# Redesigning a nanobody against an Nse1 homolog

An aspartate sits partway along a helix, in an acidic stretch beside a tryptophan from a nearby strand. It marks the site where a nanobody is modelled on the non-structural maintenance of chromosomes element 1 (Nse1) homolog from Lipomycetaceae. All structures and verdicts on binding here are computed, and none has been checked by experiment.

Target: MSAEERDLTDVHRALIQAFIVNRRFTSQELQKALASILTVSNQIARNDTEVAPEITARDITEEQIDDYIGAANSALYHLDYEIRCLTDSDNSLMWQLQVLE

Starting nanobody: QVQLVESGGGLVQPGGSLRLSCVASGFPVSFYNMNWFRQAPGKEREFVAGVTAAGGRTYYADSVKGRFTVSRDDAKNTVYLQMNSLKPEDTGVYYCKRESYLPGGDLWGQGTQVTVSS

The two are predicted to dock like this:
């Protein structure tokens, strides 16, 4: 298991907080949010004198998206919510916090 | 590197039982809806059974209800399909699938052959 998998609980909580504030994300916005969260998480895992490598939106893989959304949804299911990926009218992908039906 | 590996298939007589295993590597099975599909020769893959990420709820195709049981062991990162009262119609290659949250991103195993014949 990677170090990123060991930090999933902190990352998924930050991701949930992001979706509470902004209920909908394009895939680009989601990748940017995840990159920012991971950059901060990596910095916290190091001591104060080390600079963690910056993670950019292009560094976020589809597998990471699946894992982080899965971790977030594991917590959200208890509240009857989930984050889902939907196809918008222009065939672009939109991630949305919604009530479980 | 993520993957799913099925095992436990074989030749069994009608009325017999088999237990299939799907071992996952590189991700926790509990984050995903996990499903079993099967494919008979010349036919398309069809849904058999699934277990949800949310609450571990199980779902079955009508043709297998009461005979098959899907389960998940998070400690072993493994999904099982217990198949009882097997019929010749159950013959096929059985595949484990991880549902992606992204369209078209589902992960499939290589499959395990189940043959029910006298």
């Amino acid at each position: 298991m990677s170090a990123e998998e060991r930090d999933l609980t902190d990352v998924h909580r930050a991701l949930i907080q992001a979706f509470i504030v902004n209920r909908r994300f394009t895939s680009q916005e989601l990748q940017k949010a995840l990159a920012s969260i991971l950059t901060v998480s990596n910095q916290i895992a190091r001591n104060d004198t080390e600079v963690a490598p910056e993670i950019t939106a292009r560094d976020i893989t589809e597998e990471q998206i699946d894992d982080y959304i899965g971790a977030a949804n594991s917590a959200l299911y208890h509240l009857d919510y989930e984050i889902r990926c939907l196809t918008d009218s222009d065939n672009s992908l939109m991630w949305q916090l919604q009530v479980l039906e | 590197q993520v993957q799913l590996v099925e095992s436990g298939g074989g030749l069994v007589q009608p009325g017999g039982s088999l237990r299939l295993s799907c071992v996952a590597s590189g991700f926790p099975v509990s984050f995903y809806n996990m499903n079993w599909f099967r494919q008979a020769p010349g036919k398309e893959r069809e849904f058999v059974a699934g277990v949800t990420a949310a609450g571990g709820r199980t779902y079955y195709a009508d043709s297998v209800k009461g005979r098959f049981t899907v389960s998940r062991d998070d400690a072993k990162n493994t999904v099982y399909l217990q198949m009882n009262s097997l019929k010749p119609e159950d013959t096929g290659v059985y595949y484990c699938k991880r549902e992606s949250y992204l369209p078209g991103g589902d992960l499939w195993g290589q499959g395990t052959q189940v043959t029910v014949s006298s």

Numbering is sequential along each chain, with no antibody scheme. The aspartate is target D66, initially touched by binder Y32 in CDR1 and R98, S100 and Y101 in CDR3. Each trial changes the nanobody and is compared with the parent sequence, the best design up to that point.

## Trial 1: P103G

P103G is a far poorer predicted binder. The CDR3 proline rests against target L93, and with glycine no reliable pose emerges. Losing both that contact and proline's rigidity probably unsettles the loop.

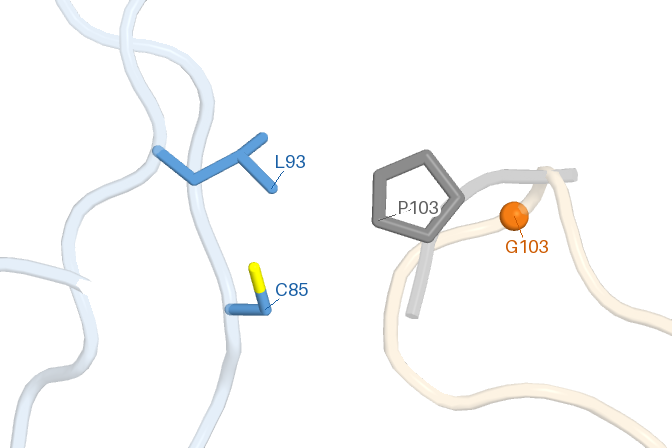
P103G near target C85 and L93, with the old side chain gray, the new orange and target residues blue. Only one of the repeated predictions is pictured each time, with dashes for its possible hydrogen bonds; a bond that most other predictions lack is treated as absent in the text.

## Trial 2: Y32N/A53I/Y101W/L102G

This combination scores far below the parent sequence, with no dependable placement. It removes binder Y32's hydrogen bonds to target D67, strips away binder L102's packing on target E62 and W95, and enlarges positions 53 and 101. Any of these could be responsible.

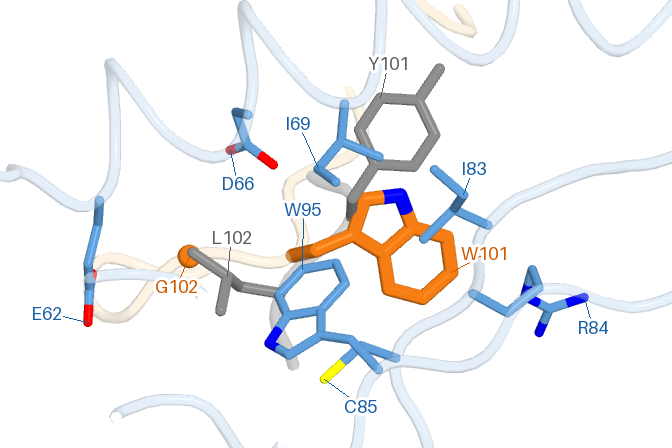
Y101W and L102G near target E62, D66, I69 and W95.

## Trial 3: F31H/L102Y

F31H/L102Y is a better predicted binder and becomes the parent sequence. The pose shifts. In CDR1, histidine gives up phenylalanine's packing on target L8 and G70 but hydrogen-bonds to D67. In CDR3, tyrosine keeps leucine's contacts with target E62 and W95 and adds I65, D66 and L93. A broad ring plausibly suits this partly nonpolar patch, though either substitution could supply the gain.

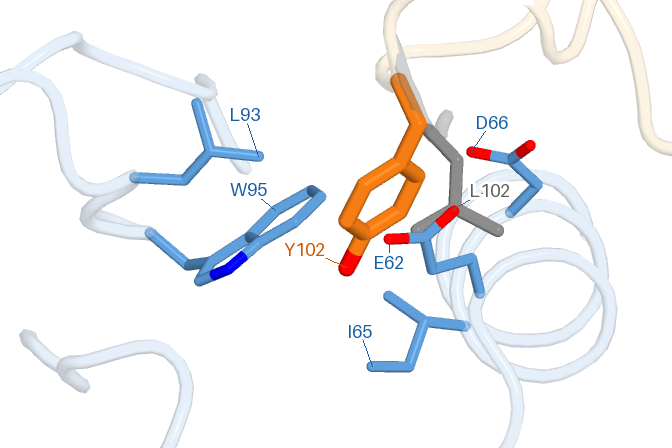
L102Y among target E62, I65, D66, L93 and W95.

## Trial 4: P28L

P28L scores above the parent sequence and is carried forward. The CDR1 proline only grazes target D67, and leucine makes no lasting contact, so the contacts leave this gain unexplained.

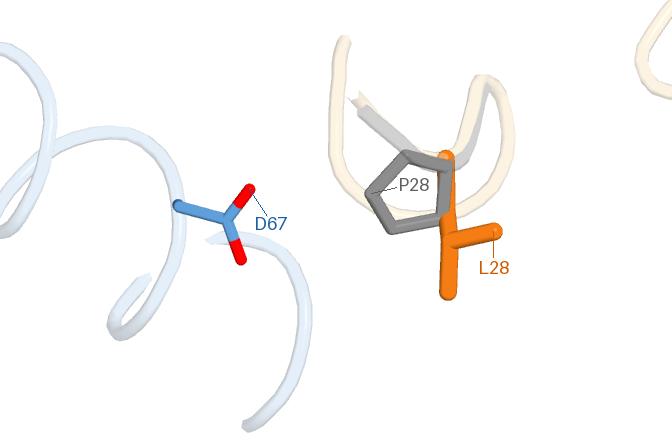
P28L near target D67.

## Trial 5: H31F/G55R

Together, H31F and G55R make a much poorer predicted binder. Position 31 leaves target D67 and A71 for R6, N73, S74 and Y77. CDR2 position 55, previously at the edge of target Y77, now forms salt bridges with E62 and D66. The acidic patch may be drawing the arginine into a less favorable pose.

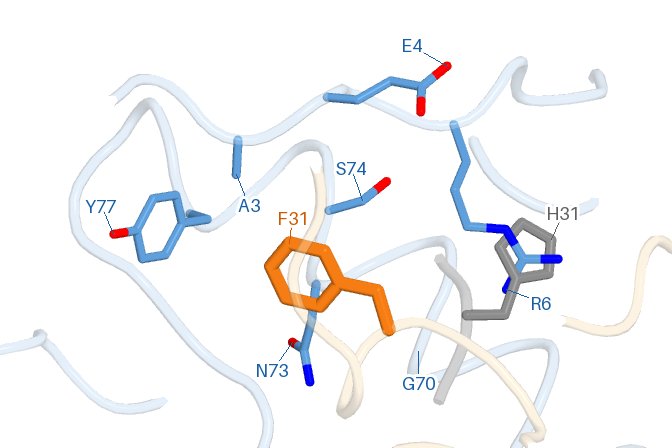
H31F with target R6, N73, S74 and Y77.

## Trial 6: Y101V

With Y101V, the design scores far below the parent sequence. Valine keeps the backbone hydrogen bond to target D66 and the packing on D66 and I69, but trades C85 for W95 as the pose moves. The short, branched side chain probably fills this space less well than tyrosine.

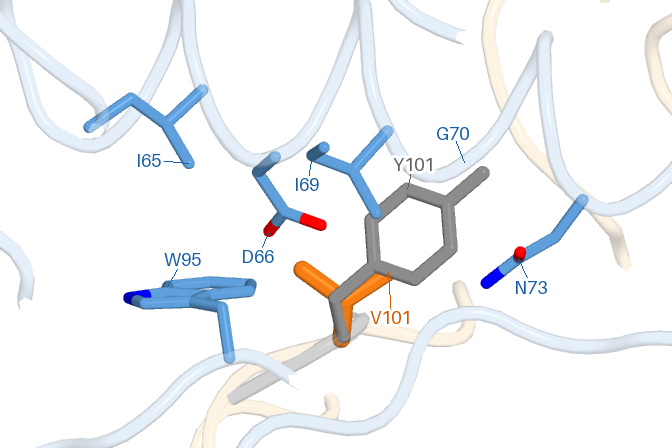
Y101V near target D66, I69 and W95.

## Trial 7: H31F/R57Y/R98Y/S100G

These substitutions give a far poorer predicted binder that cannot be placed with confidence. They remove the side chains that hydrogen-bond to target D67 (binder H31) and D66 (binder S100), and those that form salt bridges with target E82 (binder R57) and E63 (binder R98). Stripping so many partners from acidic residues is a likely cause.

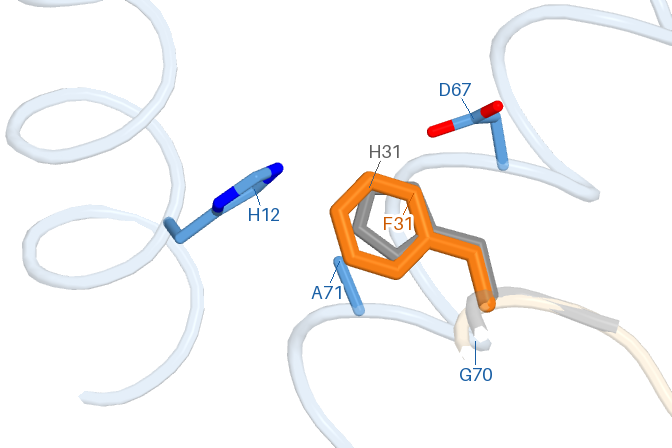
H31F near target H12, D67, G70 and A71.

## Trial 8: S30M/A53I/R57W/Y101F

This variant also scores far below the parent sequence. In a shifted pose, binder M30 keeps its backbone hydrogen bond to target S74, while I53 exchanges its own for packing on target N73, S74 and Y77. Binder F101 gains a backbone hydrogen bond to target C85, but W57 loses arginine's salt bridge to target E82 and finds no steady partner. No single substitution can be blamed.

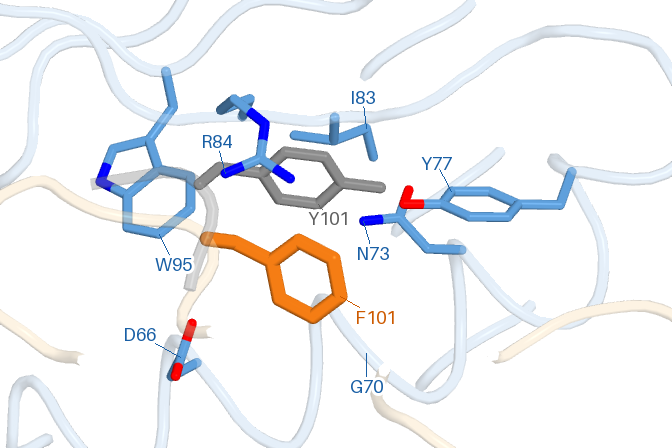
Y101F near target D66, G70, N73 and W95.

## Trial 9: R98L

R98L alone yields a far poorer predicted binder, with no trustworthy pose. Leucine cannot replace arginine's salt bridge to target E63. That charge pair appears to anchor CDR3, which could also account for trial 7.

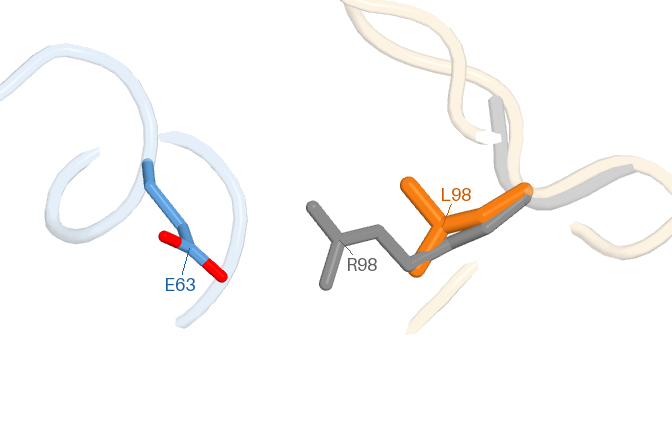
R98L near target E63.

## Trial 10: G55R

G55R scores far below the parent sequence. Where glycine hardly reaches target Y77, arginine packs against it and forms a salt bridge with D80. Meanwhile, binder H31 loses its hold on target D67, and binder S30 its hydrogen bond to target S74. A new charge pair does not guarantee a better interface.

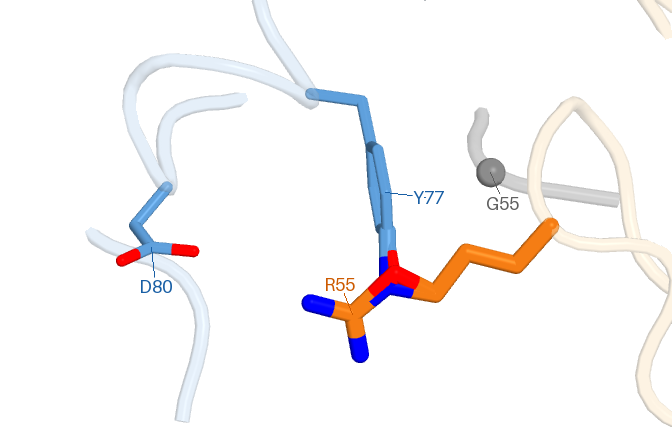
G55R beside target Y77 and D80.

## Trial 11: H31F/Y101F

The double phenylalanine variant is a much poorer predicted binder. The pose shifts, and position 31 loses target D67, packing instead on G70, A71 and S74. Binder F101 retains target D66 and I69 and adds G70, W95 and a backbone hydrogen bond to C85. Both rings lose their polar groups, which may matter more than the added packing.

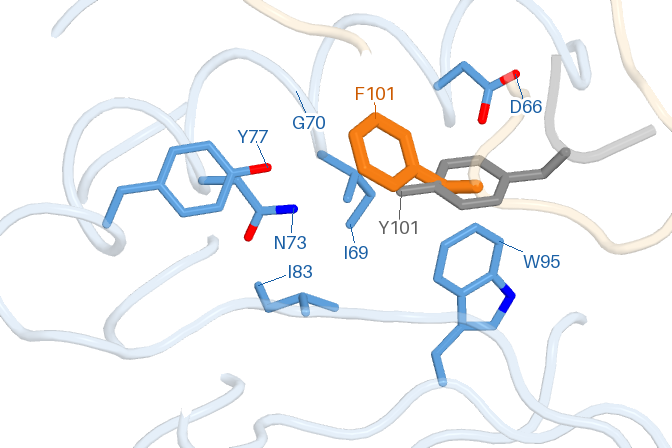
Y101F near target D66, I69, G70 and W95.

## Trial 12: Y101W/Y102W

Y101W/Y102W scores far below the parent sequence. Binder W101 spreads onto target G70, N73, R84 and W95, while W102 loses tyrosine's contacts with target I65 and L93. Binder Y32 also lets go of the target D67 side chain. The bulkier rings may force the accompanying change of pose.

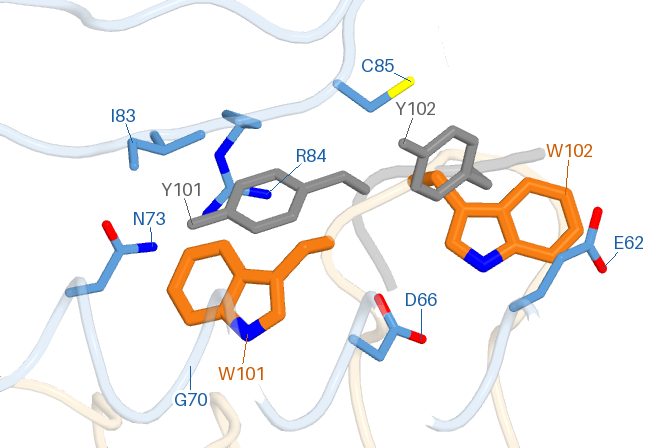
Y101W and Y102W near target E62, D66, N73 and R84.

## Trial 13: G105R

G105R is a far poorer predicted binder. The CDR3 glycine has no stable contact, whereas arginine forms a salt bridge with target E62. CDR1 may pay for it: binder H31 and Y32 stop packing on target D67, and binder S30 loses its hydrogen bond to target S74.

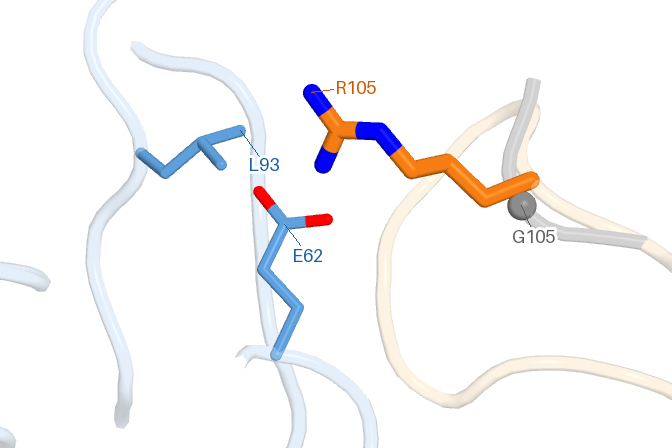
G105R with target E62 and L93.

## Trial 14: S30H/H31R/R98N/S100N

This set scores far below the parent sequence and has no reliable pose. It replaces the binder residues contacting target S74, D67, E63 and D66, respectively. Given trial 9, losing the charge at position 98 might be enough, although the other substitutions could contribute.

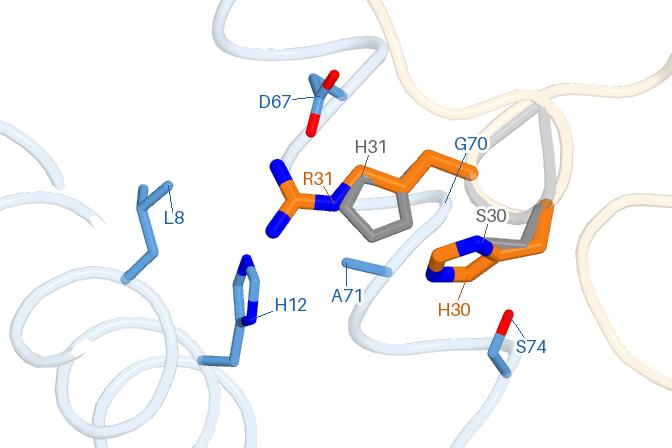
S30H and H31R near target D67, A71 and S74.

## Trial 15: L28P/T52S/G55R/G105R

L28P/T52S/G55R/G105R is a better predicted binder and becomes the parent sequence. Positions 28 and 52 make no steady contact before or after. In a shifted pose, binder R55 pairs with target D80, and binder R105 with target E62 and E63.

Each arginine scores far below the parent sequence when tried alone, and binder H31 again loses target D67 here. The arginines may work together by securing opposite ends of the site, but the other two substitutions could matter too.

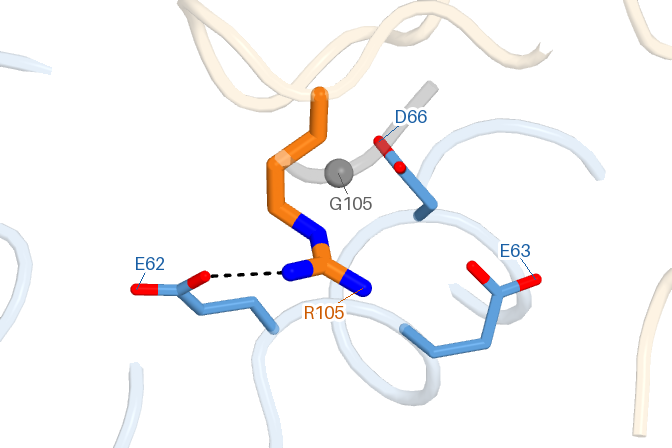
G105R near target E62, E63 and D66.

## Trial 16: H31Y/A54P

H31Y/A54P scores below the parent sequence. Binder Y31 adds target D67 to histidine's contacts with G70 and A71, while P54 keeps target Y77 but trades L100 for S74. The salt bridge from binder R55 to target D80 disappears, as does binder Y101's hydrogen bond to target Y77. Proline may be reshaping CDR2, though its effect is not isolated.

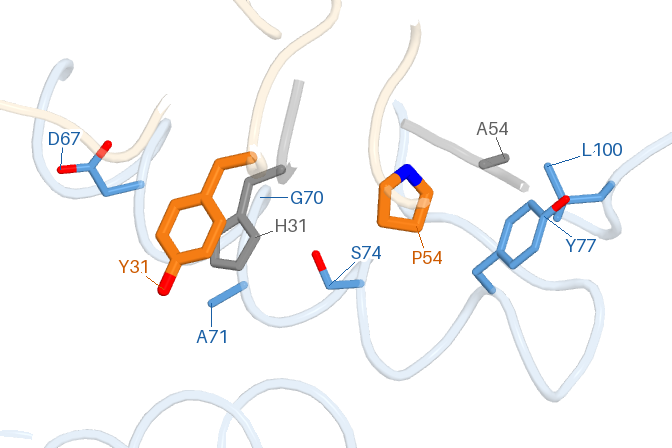
H31Y and A54P near target D67, A71, S74 and Y77.

## What the predictions favor

The best design comes from trial 15. It carries F31H/T52S/G55R/L102Y/G105R, has a confidently modelled interface and scores far above the starting nanobody.

Final nanobody: QVQLVESGGGLVQPGGSLRLSCVASGFPVSHYNMNWFRQAPGKEREFVAGVSAARGRTYYADSVKGRFTVSRDDAKNTVYLQMNSLKPEDTGVYYCKRESYYPGRDLWGQGTQVTVSS

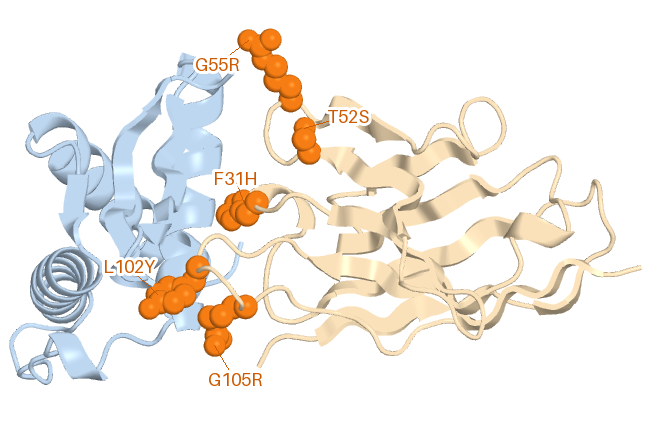
The final complex, with the target pale blue, the binder pale orange and side chains that differ from the start as orange spheres.

The predictions favor positive and hydrogen-bonding partners for the target's acidic helix. Binder R98 forms salt bridges with target E63 and D66, and every variant replacing it lacks a reliable pose. Binder S100 and Y32 supply hydrogen bonds to target D66 and D67.

Next to these, the target's I65, I69, C85, L93 and W95 suit a CDR3 with tyrosines at 101 and 102 and proline at 103. Histidine is favored at binder position 31, against target G70 and A71, though it is never tested alone. Alanines at binder positions 53 and 54 sit against target Y77.

The predictions argue against neutralizing position 98, putting valine at 101 or glycine at 103, and enlarging both CDR3 tyrosines to tryptophan. Arginines at binder positions 55 and 105 reach the acidic edges of the site, but are favored only together, alongside P28 and S52.